Substitutions in an antibody Fv against an acyl carrier protein

The target was acyl carrier protein from Pseudomonadota: MEFDKNAIKEICLRVIEMEEDEIGMDEEFRSFSHIDSLKALDLMTEIERHFQIKLPEKILREFETINGVIAAVERHVSAETMVS

The starting Fv, numbered sequentially along each chain, was: VH: DVQLQESGPSLVKPSQTLSLTCSVTGDSISSGGWSWIRKFPGNRLEYMGYVSAFGITYYNPSLKSRISITRDTSKNQYYLDLNSVTTEDTATYYCANSRADYWGQGTLVTVSA VL: DIVLTQSPATLSVTPGNSVSLSCRASQSILSRLHWYQQKSHESPRLLIKYADILESGIPSRFSGSGSGTDFTLSINSVETEDFGMYFCQQSLGSDWTFGGGTKLEIK

The predicted pose of the binder on its target:
Amino acid sequence: MEFDKNAIKEICLRVIEMEEDEIGMDEEFRSFSHIDSLKALDLMTEIERHFQIKLPEKILREFETINGVIAAVERHVSAETMVS
Amino acid sequence: DVQLQESGPSLVKPSQTLSLTCSVTGDSISSGGWSWIRKFPGNRLEYMGYVSAFGITYYNPSLKSRISITRDTSKNQYYLDLNSVTTEDTATYYCANSRADYWGQGTLVTVSA
Amino acid sequence: DIVLTQSPATLSVTPGNSVSLSCRASQSILSRLHWYQQKSHESPRLLIKYADILESGIPSRFSGSGSGTDFTLSINSVETEDFGMYFCQQSLGSDWTFGGGTKLEIK
């Protein structure tokens, strides 16, 4: 499976309800008052459905920026394929 | 106000394909994901599958060889096709958004010879 | 797949009393458990997300608790409009499943 970083970016923007020009790729989610823990849970859910995988709850600690989400998910997907 | 409405036949013969349409109003289907869920006699619910905003599909393994979920963004509709039905496919079919927090009214489909 | 077992199958209650409905998962689903209500001739309605987050517009007499494998929906002071079916649903990964339901009926 080709890892689609663009899909993760678009999922992030949709879940946090922001346009691409309203947040930088390394800008902290916590600096926006409308981004809360429910959105983080929804983000994890949407990513799991896109890649059809199960993510560990601890991955939420790495969901701090859009790039952080991309890197964390890429690492998880890579580790799962190496084990199989 | 997002609304979902199922439409299609209420009676289908065994071995045929059950085809249903979900019409969505109040939001664009291209901005999210959409699912089909059915409820059997006896109140058992089954998540059948979904199609994402990116065209990625997931199908319940029990239905995988028989099910297809597609969409037409120009009509703001998405579809269920279930091939080779039997009487065990008799159920009320619901369309819903991907996370299942908005549901259609449901449509009863009876599979009978 | 992940099996959700709801108990009891039927719960009879006098309006004004409080009840608890159980949902148990065959393996840990963390906090990824949701509760729905379905009244006769209606579609399911989401009540609780992620074990304990009340959906907007749902009365505060509904609450949820639990994590891992054991989850509870509580209804404080049941009202006549609360009678109907209650389903739990898990959202771990893509293979989502529902419990068998609990029927809440008037005693």

All the structures and binding effects described here came from a prediction model, not from laboratory measurement.

We began with Q to D at position 27 and R to K at position 32, both in VL. In the prediction, they appeared to compromise binding severely. VL Q27 had no steady contact, but VL R32 lay against the target's M44, paired with E48 and hydrogen-bonded to the L55 backbone. Lysine keeps the charge but may not bridge those partners, although either substitution could be responsible.

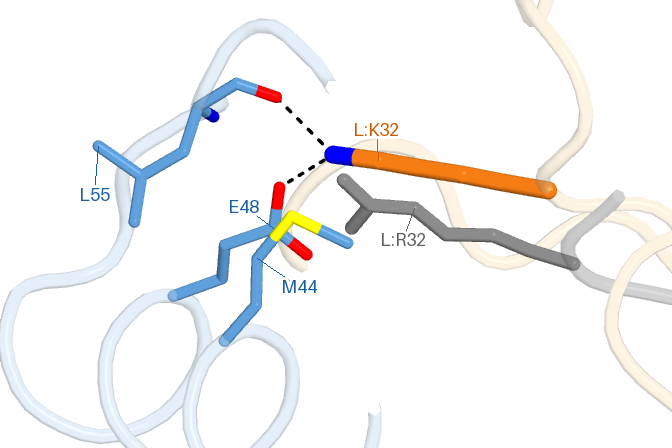
R to K at VL position 32 beside M44, E48 and L55, with the old side chain gray, the new one orange and target residues blue. Here and below, any dashes link polar atoms that lie close in one sampled model; the text counts only contacts that most of the models share.

Step two brought F to L at position 54 and T to H at position 57, both in VH. The model expected binding to rise. Several contacts shifted: VH L54 kept the target's A7, E10 and H50 but lost I11, while VH A53 gained R14 and VH R99 gained D42. VH H57 preserved a backbone hydrogen bond to Q52. Perhaps the smaller leucine let the loop settle closer, though neither substitution was tested alone. This design became the parent, the baseline for comparison.

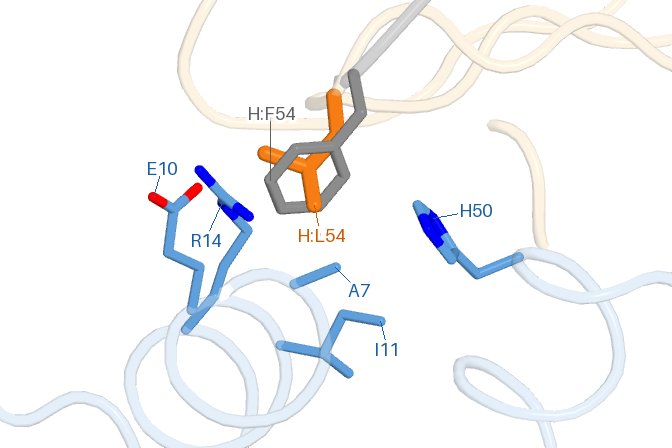
F to L at VH position 54, with the target's A7, E10, I11, R14 and H50.

Next came L to N at position 54 and Y to T at position 58, both in VH. All told, the variant was predicted to bind far more weakly. It had no reliable placement, so our clues come from the parent. Asparagine put a polar amide where leucine had rested on the target, and threonine removed a ring that grazed the target's Q52. Either could have mattered.

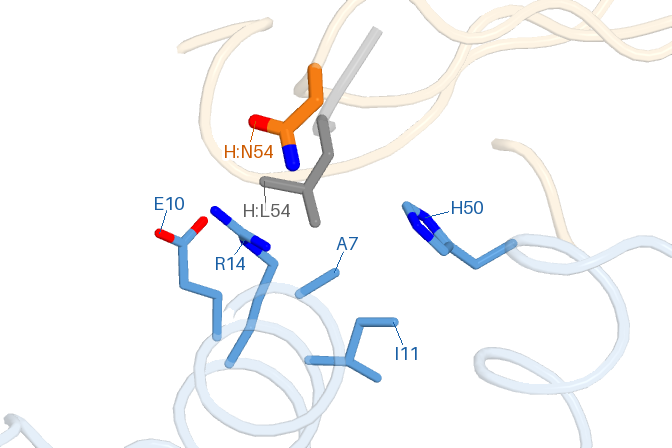
L to N at VH position 54, overlaid on the parent's pose, with the target's A7, E10, I11, R14 and H50.

Step four, Y to D at position 50 of VH, yielded a binder modelled as gripping much less firmly. The tyrosine had lain against the target's R49 and hydrogen-bonded to its backbone. An acid near an arginine sounds attractive, but aspartate is probably too short to replace either interaction.

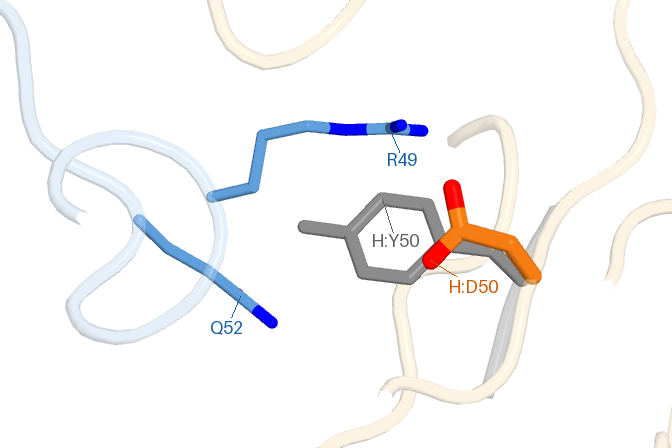
Y to D at VH position 50, overlaid on the parent's pose, with the target's R49 and Q52.

Then L to K at position 92 of VL left the predicted hold far looser. The leucine had nestled against the target's K54. A lysine's hydrocarbon stem makes a good partner for leucine, whereas a second lysine would plausibly be repelled.

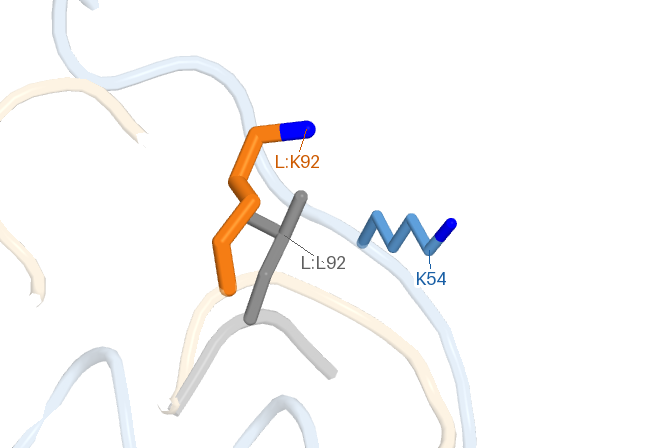
L to K at VL position 92, overlaid on the parent's pose, with the target's K54.

Step six paired R to I at position 99 of VH with G to N at position 93 of VL. The predicted effect was much weaker binding. VH R99 had formed salt bridges with the target's D42 and E46, which isoleucine cannot do. VL G93 had bonded to E48 through its backbone, where a side chain might not fit. We cannot separate those costs.

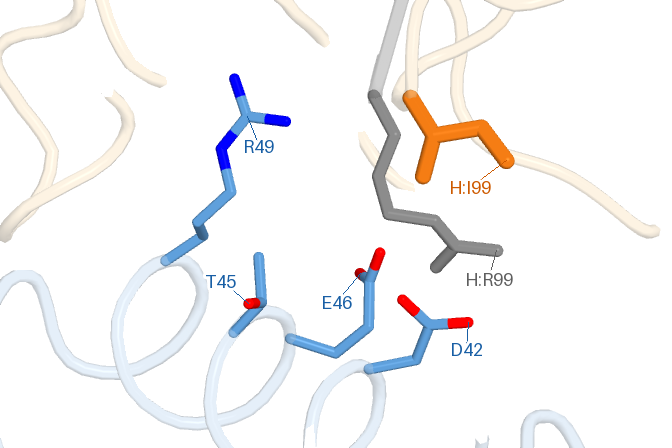
R to I at VH position 99, overlaid on the parent's pose, with the target's D42, T45, E46 and R49.

In VL, I to Y at position 53 came next, with G to A at position 93. Predicted binding appeared to suffer badly. VL I53 had touched the target's L38, and tyrosine may have crowded that contact. Alternatively, even a methyl group may disturb the backbone bond from VL position 93 to E48.

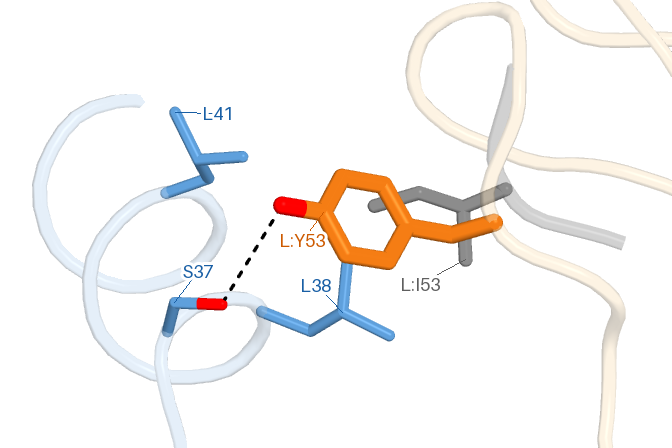
I to Y at VL position 53, with the target's S37, L38 and L41.

For step eight, L to G at position 54 of VH and W to Y at position 96 of VL, the model expected binding to fall steeply. Glycine left no side chain to cover the target's A7, E10 and H50. Tyrosine offered a smaller ring where VL W96 had pressed on T45 and R49. Lost packing at either site could account for it.

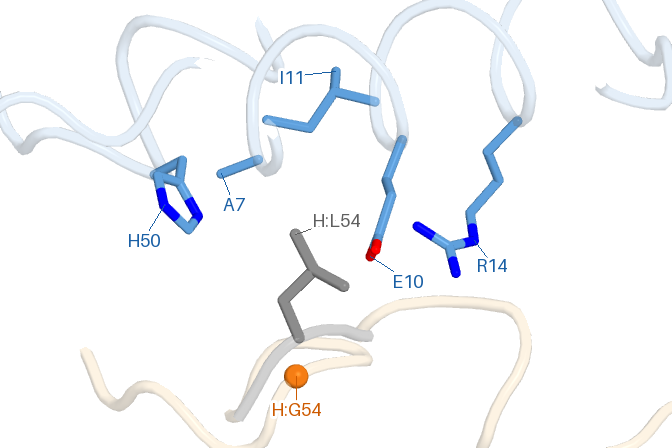
L to G at VH position 54, overlaid on the parent's pose, with the target's A7, E10, I11, R14 and H50.

Step nine combined Y to F at position 50 and L to M at position 92, both in VL. This variant was computed to bind much more weakly. VL Y50 had rested on the target's L38 and L41 and hydrogen-bonded to D42, T45 and the L41 backbone. Phenylalanine lacks the hydroxyl, an obvious suspect, though methionine may also have fitted K54 less well.

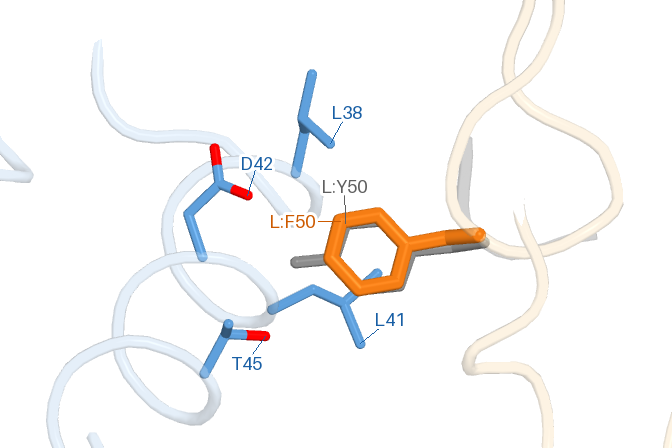
Y to F at VL position 50, overlaid on the parent's pose, with the target's L38, L41, D42 and T45.

W to F at position 96 of VL, made alone, gave a far less firm predicted grip. Taken with the earlier tyrosine, this suggests that a single ring cannot cover the target's T45 and R49 as tryptophan's broad indole did.

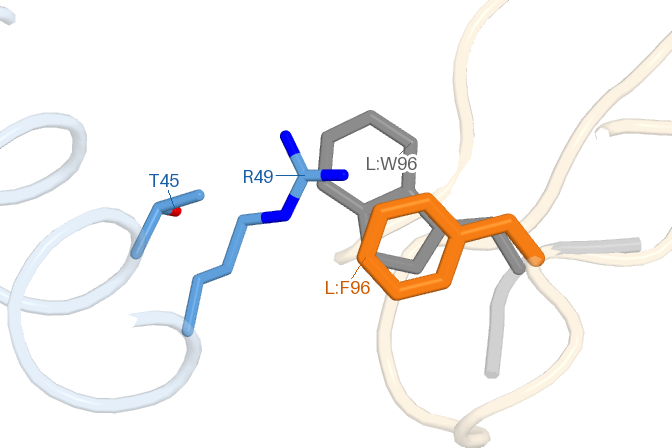
W to F at VL position 96, overlaid on the parent's pose, with the target's T45 and R49.

At step eleven, K to G at position 49 of VL loosened the modelled hold greatly. This framework lysine had touched the target's L38 and formed a salt bridge with D42; glycine made no lasting contact. Further away, VH S31 lost its backbone bond to R14, VH Y47 its packing on R49, and VH R99 its packing on E46. The lysine may therefore have helped seat both chains.

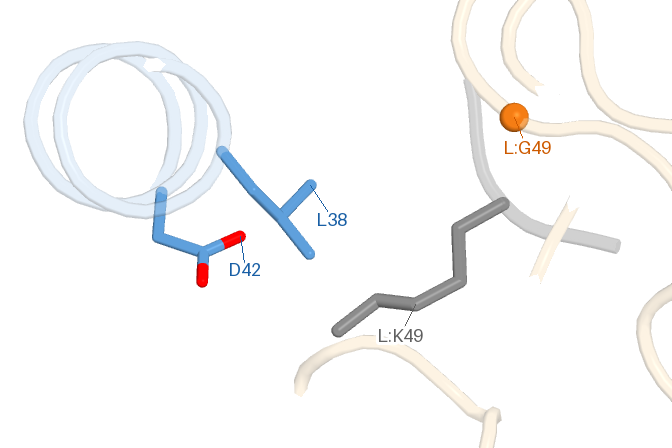
K to G at VL position 49, with the target's L38 and D42.

We then had L to N at position 30 and R to Y at position 32, both in VL. Binding was expected to get much weaker. VL L30 had leaned on the target's E57, and asparagine offers less nonpolar surface. Tyrosine could not replace the salt bridge from VL R32 to E48. Both replacements of that arginine fared poorly, though each had a companion substitution.

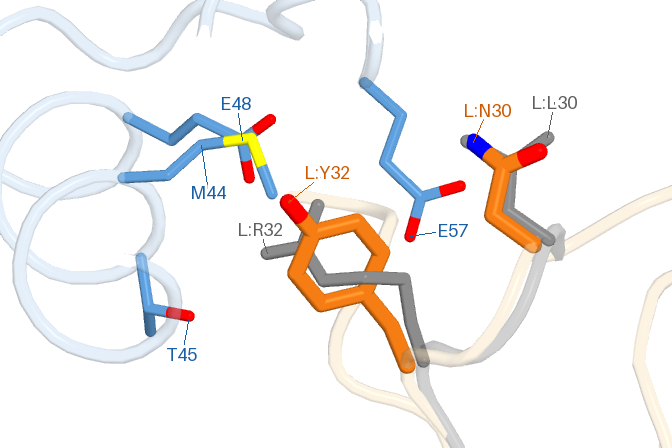
R to Y at VL position 32 and L to N at VL position 30, overlaid on the parent's pose, with the target's M44, T45, E48 and E57.

Step thirteen, S to T at position 31 and Y to K at position 50, both in VL, appeared in the model to damage binding heavily. Threonine might have kept the serine's hydrogen bond to the target's E57. Lysine, despite the nearby D42, lacked the tyrosine's ring and hydroxyl, making it the likelier but unproven cause.

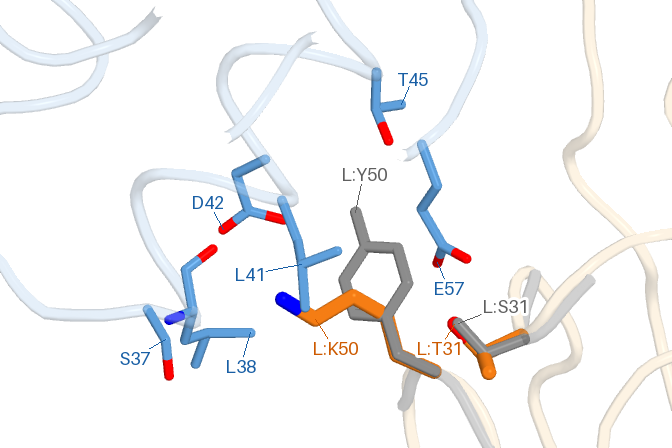
Y to K at VL position 50 and S to T at VL position 31, overlaid on the parent's pose, with the target's S37, L38, L41, D42, T45 and E57.

With L to V at position 54 of VH and W to Y at position 96 of VL, the model expected a sharp fall in binding. Valine may fall short of the target's A7, E10 and H50. But losing the tryptophan had been costly even alone, so this says little about valine.

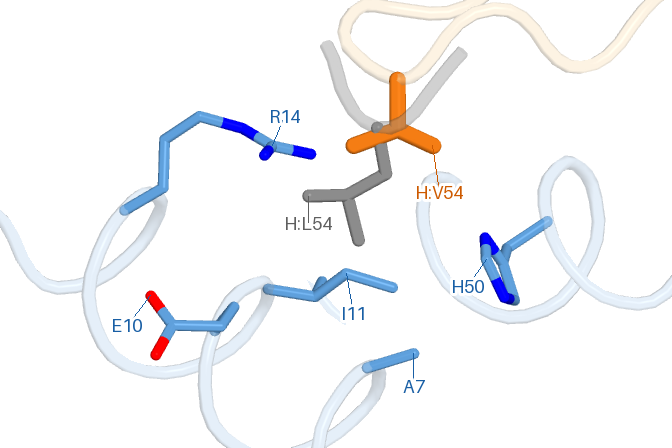
L to V at VH position 54, with the target's A7, E10, I11, R14 and H50.

The variant with Y to L at position 58 of VH was predicted to bind far more weakly. The tyrosine had only brushed the target's Q52, so the contacts do not explain so large a loss. Perhaps its ring also supported the surrounding loop.

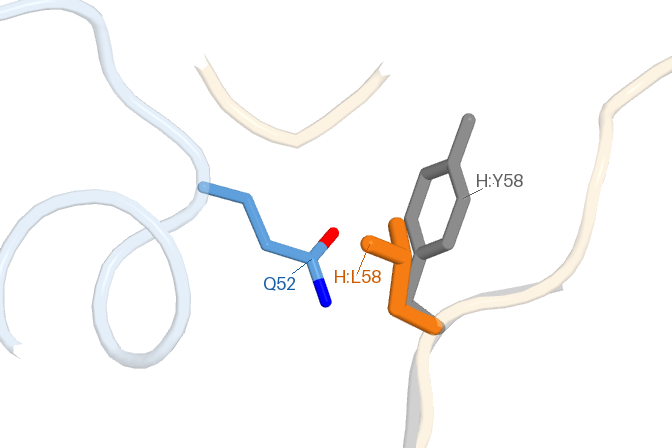
Y to L at VH position 58, overlaid on the parent's pose, with the target's Q52.

Step sixteen, Y to W at position 58 of VH, yielded a binder predicted to grip more firmly than the parent. Tryptophan packed against the target's Q52, which tyrosine had only skimmed. Given the losses with leucine and threonine, a broad aromatic face seems to suit this spot. The substitution was kept.

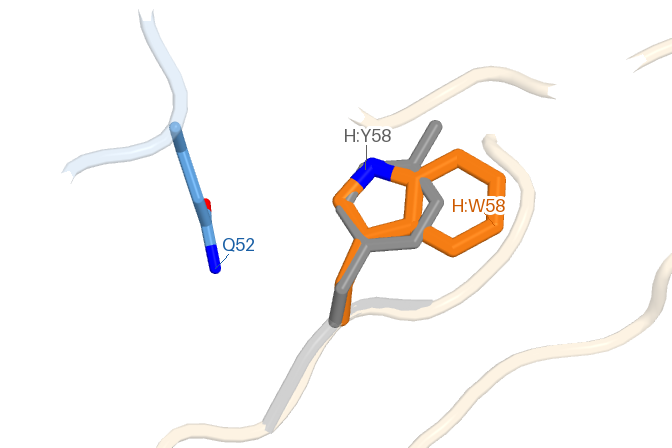
Y to W at VH position 58, with the target's Q52.

That design was the best overall, with far stronger predicted binding than the start. It carried L54, H57 and W58 in VH, with VL unchanged, and VH L54 now touched the target's I11 as well.

Its sequence was: VH: DVQLQESGPSLVKPSQTLSLTCSVTGDSISSGGWSWIRKFPGNRLEYMGYVSALGIHWYNPSLKSRISITRDTSKNQYYLDLNSVTTEDTATYYCANSRADYWGQGTLVTVSA VL: DIVLTQSPATLSVTPGNSVSLSCRASQSILSRLHWYQQKSHESPRLLIKYADILESGIPSRFSGSGSGTDFTLSINSVETEDFGMYFCQQSLGSDWTFGGGTKLEIK

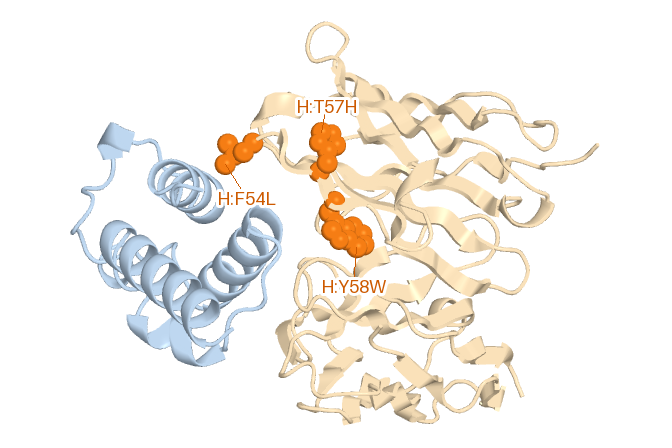
The whole final complex, with the target pale blue, the binder pale orange and side chains differing from the start as orange spheres.

So what did this target want? The predictions favored aromatics along its central helix: VH Y47 and Y50 on R49, VL W96 on T45 and R49, and VL Y50 covering L38 and L41 while hydrogen-bonding to D42 and T45. They favored positive charges facing that helix's acids, with VL K49 at D42, VH R99 at E46 and VL R32 at E48.

Around that core, the predictions favored tryptophan at VH 58 against Q52, leucine at VL 92 against K54, and leucine at VH 54, introduced together with VH H57. Glycine at VL 93 also seemed worth keeping, although it was never changed alone. They argued against shrinking the aromatics of the core, removing the salt bridges or placing a lysine opposite the target's K54.